Designing a minibinder against an archaeal MaoC family dehydratase

How does a small protein grip a surface that is greasy in some places and charged in others? The site on this MaoC family dehydratase N-terminal domain-containing protein, from a Theionarchaea archaeon, combines aromatic and aliphatic side chains with aspartates, arginines and an exposed strand edge. A binder must cover the nonpolar parts while finding partners for the polar groups it buries.

Target sequence: MGIFFEDIKIGEKHTSSGRTITETDIVSFAGLSGDYNPLHVDKEYAEKSLFNQRIAHGALTFAVMTGFWDQLGFLRETVIAFYGVDRMRFIRPVFIGDTIYLELEFTEKLDKGKNGLVAIQNTVFNQKHEEVMACRSLLLVKKKMQQV

Starting binder, 84 residues: GKITREEMWMLLMALMDAFADAGGGDSDAFFSWEFDENGQLTLEAGKDDDEPLEATFNVDDVDSEEFARYMREFLEEFKEEFLN

Folding the sequences together gives this model.
């Protein structure tokens, strides 16, 4: 059972377990998304790029981040809608073999009457404690006192 | 027909990914998107303190091809203004 709007404490932080990003993850995401940009899938091309090797899709990193939300258990059965992201930034590349983690913080609550809007600051970092992606996500969450 | 919610999410993920590819490694560049209760989608992209590029449109009135075109046009305008 996820967290209801009333139970969310501003300033509360949570950190996920790690997930190692593999070549299989990148190839599978390319197939799913249709993004076969050579930076992700062409080793020879990527070695000549500014990154010096293949990099994960930014959207793959975002998708893995949402998986960490589920791992942490906050959103099961209580999230109504995903309204958007604010100031998403791709700070550093994610390479094959990197392990990434999520730290999230509940930063804002807005009572919308029947439901509540919750802002979450998400920071994805790698095994060297370097930030790779950040965004502020906006979620509509059930209230305990919701009557039907 | 009109674009579905699933198609919109896939296209927004594709836009997010294309933004990451275009501005990758530039920690000063950012991208935002938000739906409101009236069916409006607002996109925002920028860099540093510069005035960001912003576009708003009603997603209830478009098909998937039109939506994809809007996403591509927004990305190209961002690239021209902030990444040249």
């Amino acid at each position: 059972m996820g967290i209801f709007f009333e139970d969310i404490k501003i300033g509360e932080k949570h950190t996920s377990s790690g997930r190692t990003i593999t070549e299989t993850d990148i190839v599978s995401f390319a197939g799913l998304s249709g993004d076969y940009n050579p930076l992700h899938v062409d080793k020879e091309y990527a070695e000549k790029s500014l990154f010096n090797q293949r990099i994960a899709h930014g959207a793959l990193t975002f998708a893995v981040m949402t998986g960490f939300w589920d791992q942490l258990g906050f959103l099961r059965e209580t999230v109504i809608a995903f309204y958007g992201v604010d100031r998403m930034r791709f700070i550093r590349p994610v390479f094959i073999g990197d392990t990434i983690y999520l730290e999230l913080e509940f930063t804002e609550k807005l009572d919308k009457g029947k439901n509540g809007l919750v802002a979450i600051q998400n920071t994805v970092f790698n095994q060297k404690h370097e930030e790779v992606m950040a965004c502020r996500s906006l979620l509509l969450v059930k209230k305990k006192m919701q009557q039907v | 027909g009109k674009i579905t919610r699933e198609e919109m999410w896939m296209l927004l993920m594709a836009l997010m990914d294309a933004f990451a590819d275009a501005g990758g490694g530039d920690s000063d560049a950012f991208f935002s998107w938000e739906f409101d209760e009236n069916g409006q989608l607002t996109l925002e992209a920028g860099k540093d303190d510069d005035e960001p590029l912003e576009a708003t449109f009603n997603v209830d009135d478009v098909d998937s091809e039109e939506f994809a075109r809007y996403m591509r046009e927004f990305l190209e305008e961002f690239k021209e203004e902030f990444l040249n």

Every structure and binding effect here is computed, so however plausible, each is only a prediction. The binder begins with its first helix against the target and its first strand paired with the target's strand edge. Each variant is compared with the parent sequence, the best design up to that point, and every replacement is made in the binder.

1. Problem: Would S32D with F35R likely compromise the binder's hold on the target? Solution: Yes, severely, by prediction. In the parent's first strand, S32 hydrogen-bonds to target D86 and the backbone of target R87, while F35 pairs backbones with target Y83. The variant cannot be placed reliably. An aspartate beside target D86 may be repelled, but either replacement could be responsible.

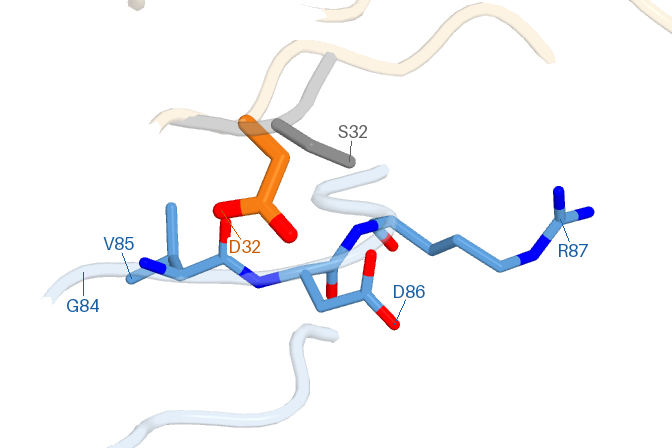
S32D, laid onto the parent's pose, near target D86 and R87; close-ups show the old side chain in gray, the new in orange and target residues in blue. Dashes in these pictures mark polar contacts in a single prediction; the text counts only contacts that most of the models share.

2. Problem: What happens to binding if we go with S32N? Solution: It is predicted to get much weaker. Like serine, asparagine rests against target D86 and hydrogen-bonds to it and to the backbone of target R87. The contacts leave the loss unexplained, and serine stays.

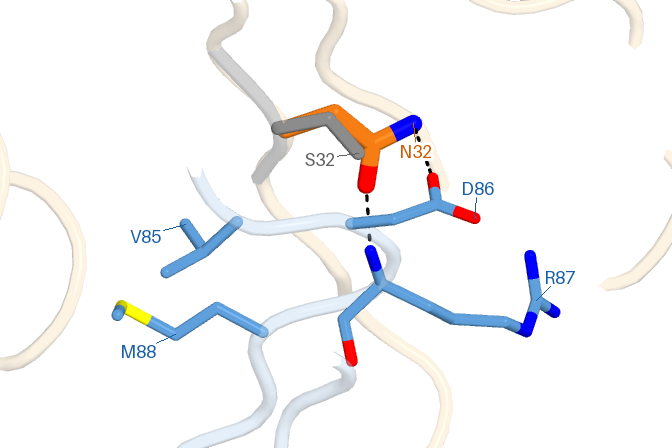
S32N with target V85, D86, R87 and M88.

3. Problem: What is the binding outcome of W9I with A20Y? Solution: A large predicted reduction. In the parent's first helix, W9 lies against target F82 and A20 against target F90. No dependable binding arrangement emerges for the variant. Shrinking one side chain may uncover nonpolar surface, and a rigid ring may crowd the other position, but the two effects cannot be separated.

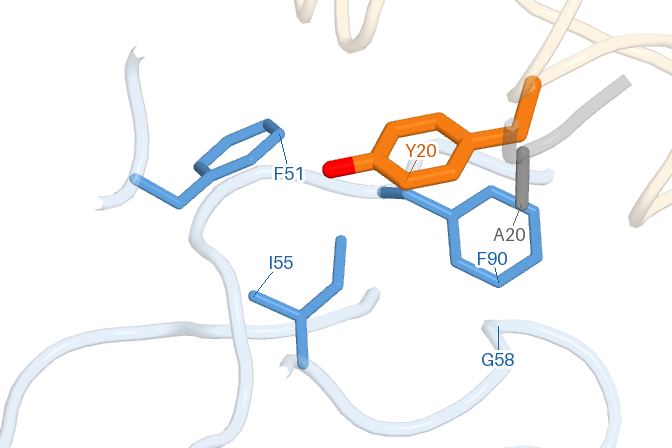
A20Y with target F51, I55, G58 and F90.

4. Problem: Would the D26E, F30M variant outcompete the parent sequence for the target? Solution: No, it is expected to lose badly. Loop residue D26 only grazes target F90, whereas strand residue F30 lies against target R87 and R89. The variant's position on the target is uncertain. Aromatic faces sit well against arginine, so losing the ring is a plausible cause, though D26E may contribute.

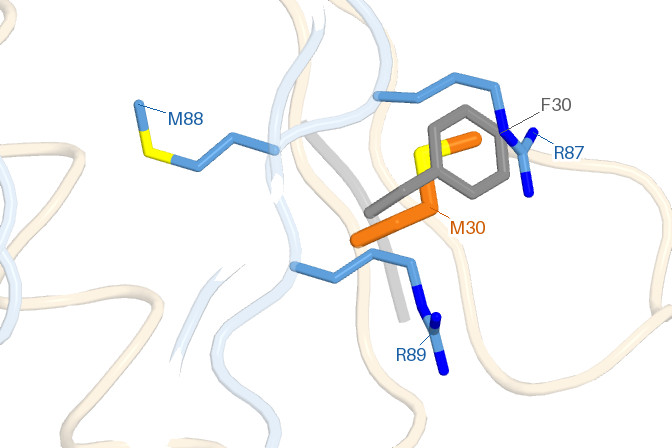
F30M with target R87, M88 and R89.

5. Problem: How should we rate F19M as a modification to binding? Solution: Harmful, by prediction. Helix residue F19 leans on target F90, but methionine keeps no consistent contact with the target. Binder W33 picks up target F62 and M88, evidently without making up the difference. The broad ring seems to fill this space better than a flexible chain, and F19 stays.

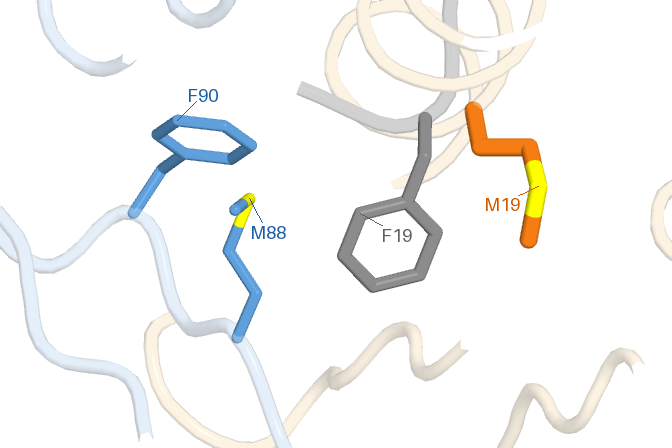
F19M with target M88 and F90.

6. Problem: Would A20W, F30G and F31A together likely loosen the binder's hold? Solution: Yes, the modelled hold is far weaker. The parent sets A20 against target F90 and F30 against target R87 and R89, and F31 pairs backbones with target M88. The variant has no trustworthy placement. Removing two neighbouring rings and introducing a flexible glycine may destabilize the strand, while tryptophan may crowd the helix.

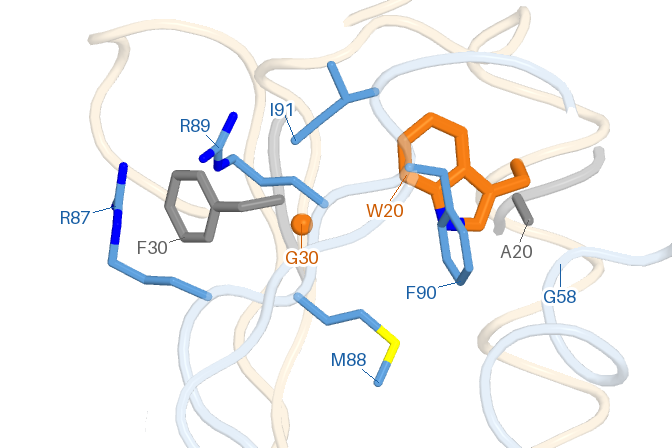
A20W and F30G, laid onto the parent's pose, near target G58, R87, R89 and F90.

7. Problem: What happens to binding with G25D and F30E? Solution: Predicted binding weakens sharply. Loop residue G25 just brushes target F90 and I91, and F30 contacts the two target arginines. Glutamate might seem a natural partner for them, yet no convincing complex results. It gives up the ring's broad surface, while aspartate brings charge near nonpolar side chains, and either could be costly. The starting design remains the parent.

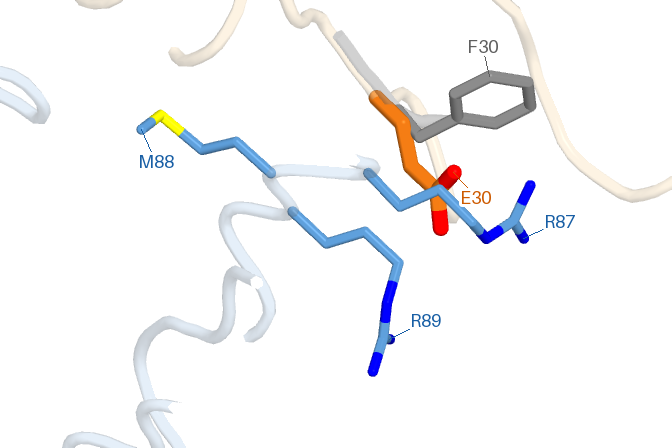
F30E, laid onto the parent's pose, near target R87, M88 and R89.

8. Problem: What is the binding outcome of F31L? Solution: A predicted improvement. Leucine preserves the strand's backbone hydrogen bonding to target M88 and also nestles against that residue. A smaller, branched hydrophobic side chain may fit more comfortably beside the methionine. F31L enters the parent sequence.

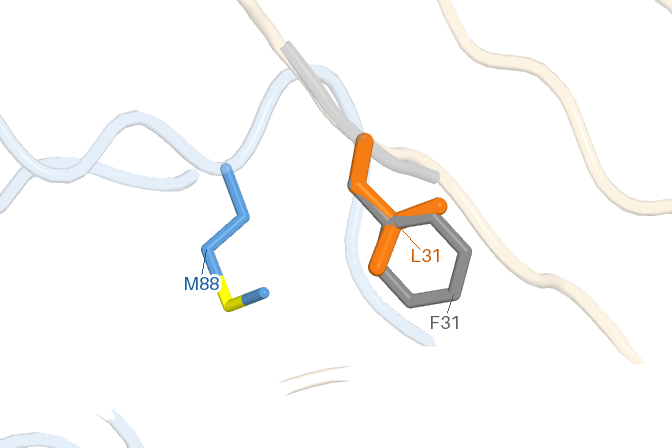
F31L with target M88.

9. Problem: Would the A20M, G25F variant outcompete the parent sequence? Solution: Yes, the prediction is that it would. Alanine reaches only target F90, while M20 adds target H57 and G58. Where glycine hardly touches the target, F25 settles among target F51, I55, F90, I91, R92 and P93. Elsewhere, binder D21 trades its hydrogen bond from target H40 to N37, binder M10 meets target S33, and binder F30 and L31 lose packing against target R89 and M88, respectively. Covering more nonpolar surface probably outweighs those losses, and both replacements carry forward.

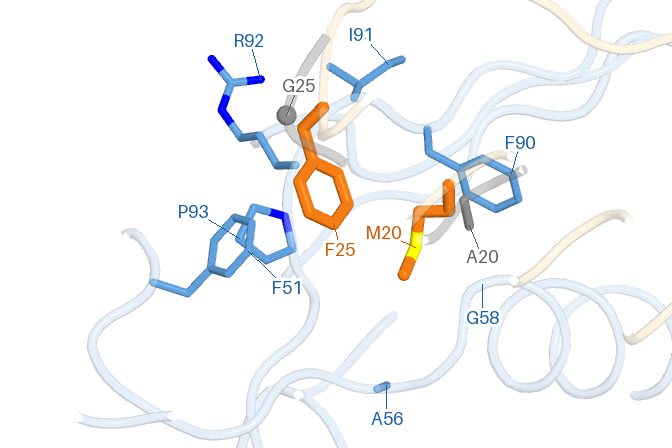
G25F and A20M with target F51, G58, F90, I91, R92 and P93.

10. Problem: How should we rate M20F? Solution: Harmful to predicted binding. Phenylalanine keeps contact with target G58 and F90 but exchanges target H57 for I55. An unbranched, flexible methionine probably follows this surface more closely than a rigid ring can. M20 stays.

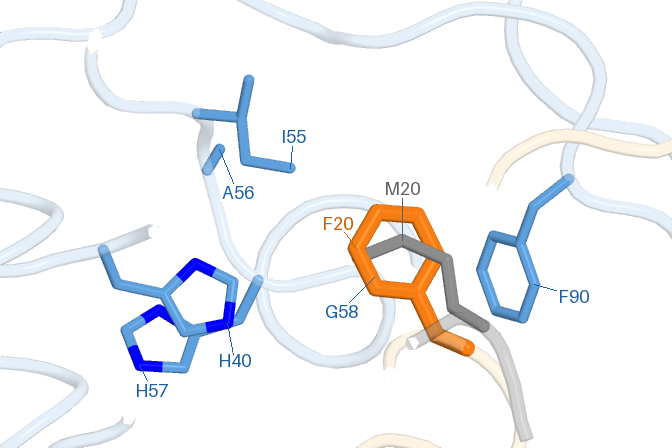
M20F with target I55, H57, G58 and F90.

11. Problem: Would F25G likely compromise the binder's hold? Solution: Yes, the expected loss is large. The ring's contacts across the target patch from F51 and I55 to P93 give way to a faint touch on target F90 and I91. Binder F30 regains target R89, to little apparent benefit. Because M20 is still present, this variant isolates the value of F25, which is retained.

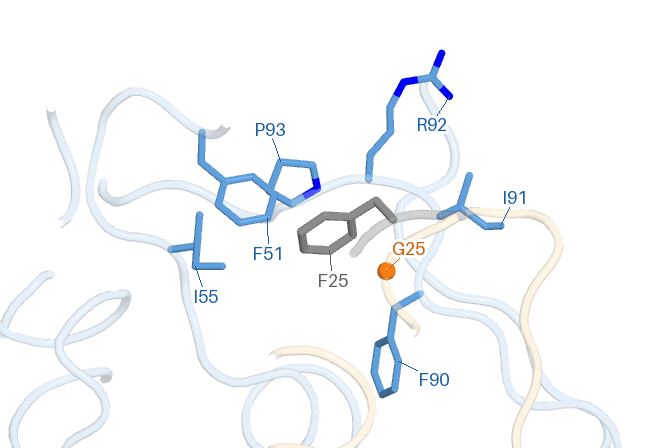
F25G with target F51, I55, F90, I91, R92 and P93.

12. Problem: What happens to binding if we go with D17N and D21I? Solution: It improves in the model. Both helix aspartates sit near target D35, like charge against like. N17 instead hydrogen-bonds to target D35, keeping the contact with target H57 and the bonds to the backbone of target G58 and A59. I21 gives up a hydrogen bond to target N37 and rests on target L39. Binder M16 and E34 also gain contacts with target A59 and Y83, respectively. Relief of repulsion is a likely reason, though the credit cannot be divided. Both replacements are kept.

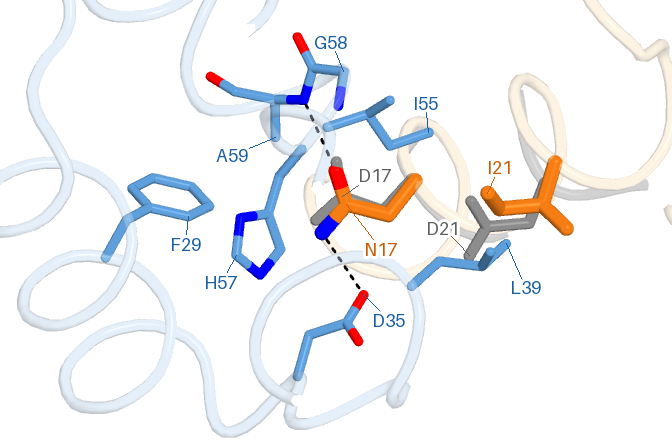
D17N and D21I with target D35, L39, H57, G58 and A59.

13. Problem: What is the binding outcome of N17F? Solution: A steep reduction in predicted binding. The ring lies against target N37 and H40, abandoning target H57 and the hydrogen bonds to target D35, G58 and A59. Those polar groups probably need a partner, which phenylalanine cannot supply. N17 stays.

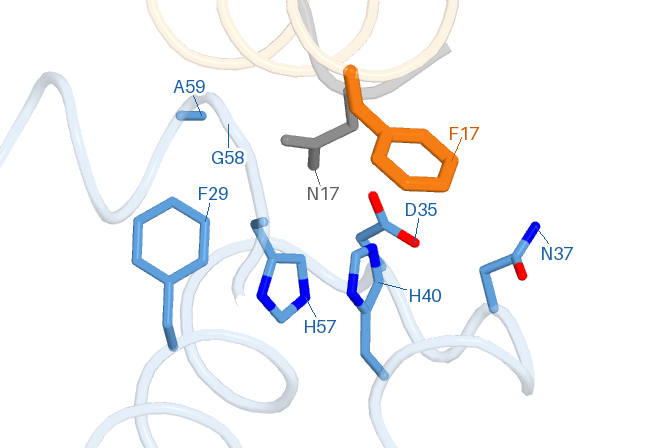
N17F with target D35, N37, H40, H57, G58 and A59.

14. Problem: Would the M10Y, M20I, L31W variant outcompete the parent sequence? Solution: No, it is predicted to fall far behind. In the helix, Y10 loses methionine's contact with target S33 and only skims target L32, while I20 keeps target G58 and F90 but loses H57. W31 retains the backbone pairing with target M88 and adds packing there. Binder M16 and D26 gain contacts with target F90, but binder M13, N17 and F19 each lose a contact. The helix may be seated less well, with no single replacement clearly responsible.

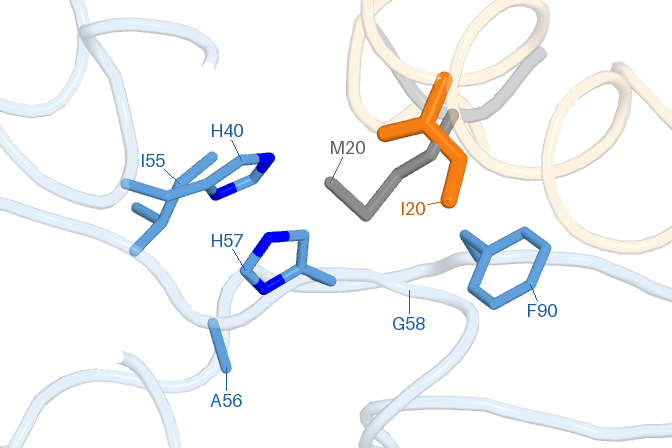
M20I with target I55, H57, G58 and F90.

15. Problem: How should we rate S32F with F35V? Solution: Harmful, according to the prediction. F32 still touches target D86 but cannot make serine's hydrogen bonds to it or to the target R87 backbone. V35 preserves the backbone pairing with target Y83. Since asparagine keeps those bonds at position 32 and also fares poorly, serine's small size may matter too, although F35V could share the blame here. Neither replacement is kept.

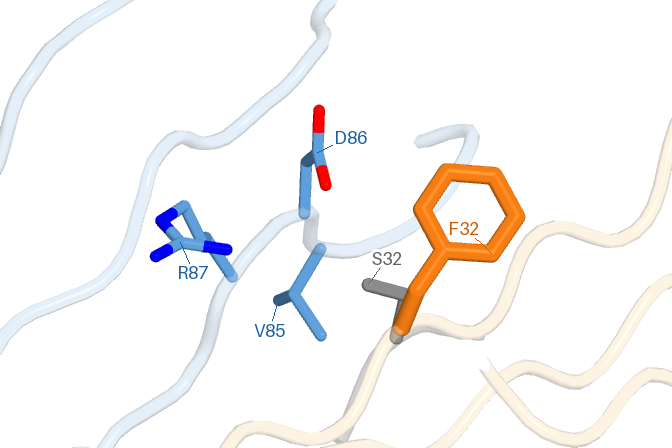
S32F with target V85, D86 and R87.

16. Problem: Would D28A, F30W and E34M together likely compromise the binder's hold? Solution: Unlikely; the predicted hold tightens. Loop position 28 makes no lasting target contact with either side chain. W30 spans target R87 and R89, where the parent's phenylalanine reaches only R87. E34 touches only target Y83, but M34 stretches across target Y83, G84, V85, D86 and L138. Binder D49 gains a salt bridge to target R87, and binder D48 a backbone hydrogen bond to it, while binder M16 loses target A59. Broader packing and less negative charge near target D86 may both help. All three replacements carry forward, none tested alone.

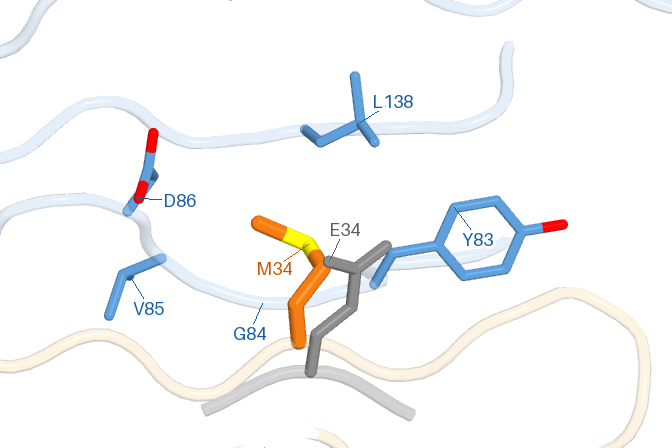
E34M with target Y83, G84, V85, D86 and L138.

That variant is the best design overall, with a confidently modelled interface and far better predicted binding than the start. It carries D17N, A20M, D21I, G25F, D28A, F30W, F31L and E34M.

Final sequence: GKITREEMWMLLMALMNAFMIAGGFDSAAWLSWMFDENGQLTLEAGKDDDEPLEATFNVDDVDSEEFARYMREFLEEFKEEFLN

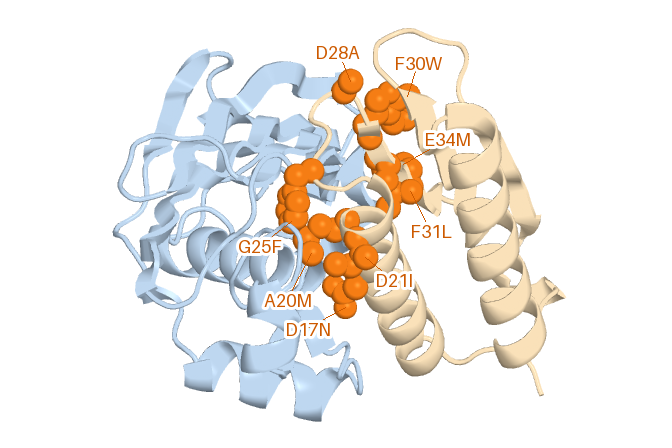
The whole final complex, with the target pale blue, the binder pale orange and side chains that differ from the start as orange spheres.

So what does this target want from a binder? The predictions favor hydrophobic cover around target F90: phenylalanine at binder position 25, another at 19, and flexible methionine at 20. Near target D35, they favor a neutral hydrogen-bonding asparagine at binder 17, accompanied by isoleucine at 21 against target L39.

Along the strand edge, the favored binder pairs its backbone with target Y83, V85 and M88 through positions 35, 33 and 31, with leucine at 31 and small, polar serine at 32. It offers an aromatic face at 30 to target R87 and R89, and methionine at 34 to the surface around target Y83 and L138, though support for these two comes from combined replacements.

The predictions argue against acidic side chains facing the target's aspartates, against stripping the rings from binder 19, 25 or 30, and against enlarging serine 32. They also discourage phenylalanine at binder 17, where hydrogen bonds appear necessary, and at 20, where a flexible chain appears to fit better.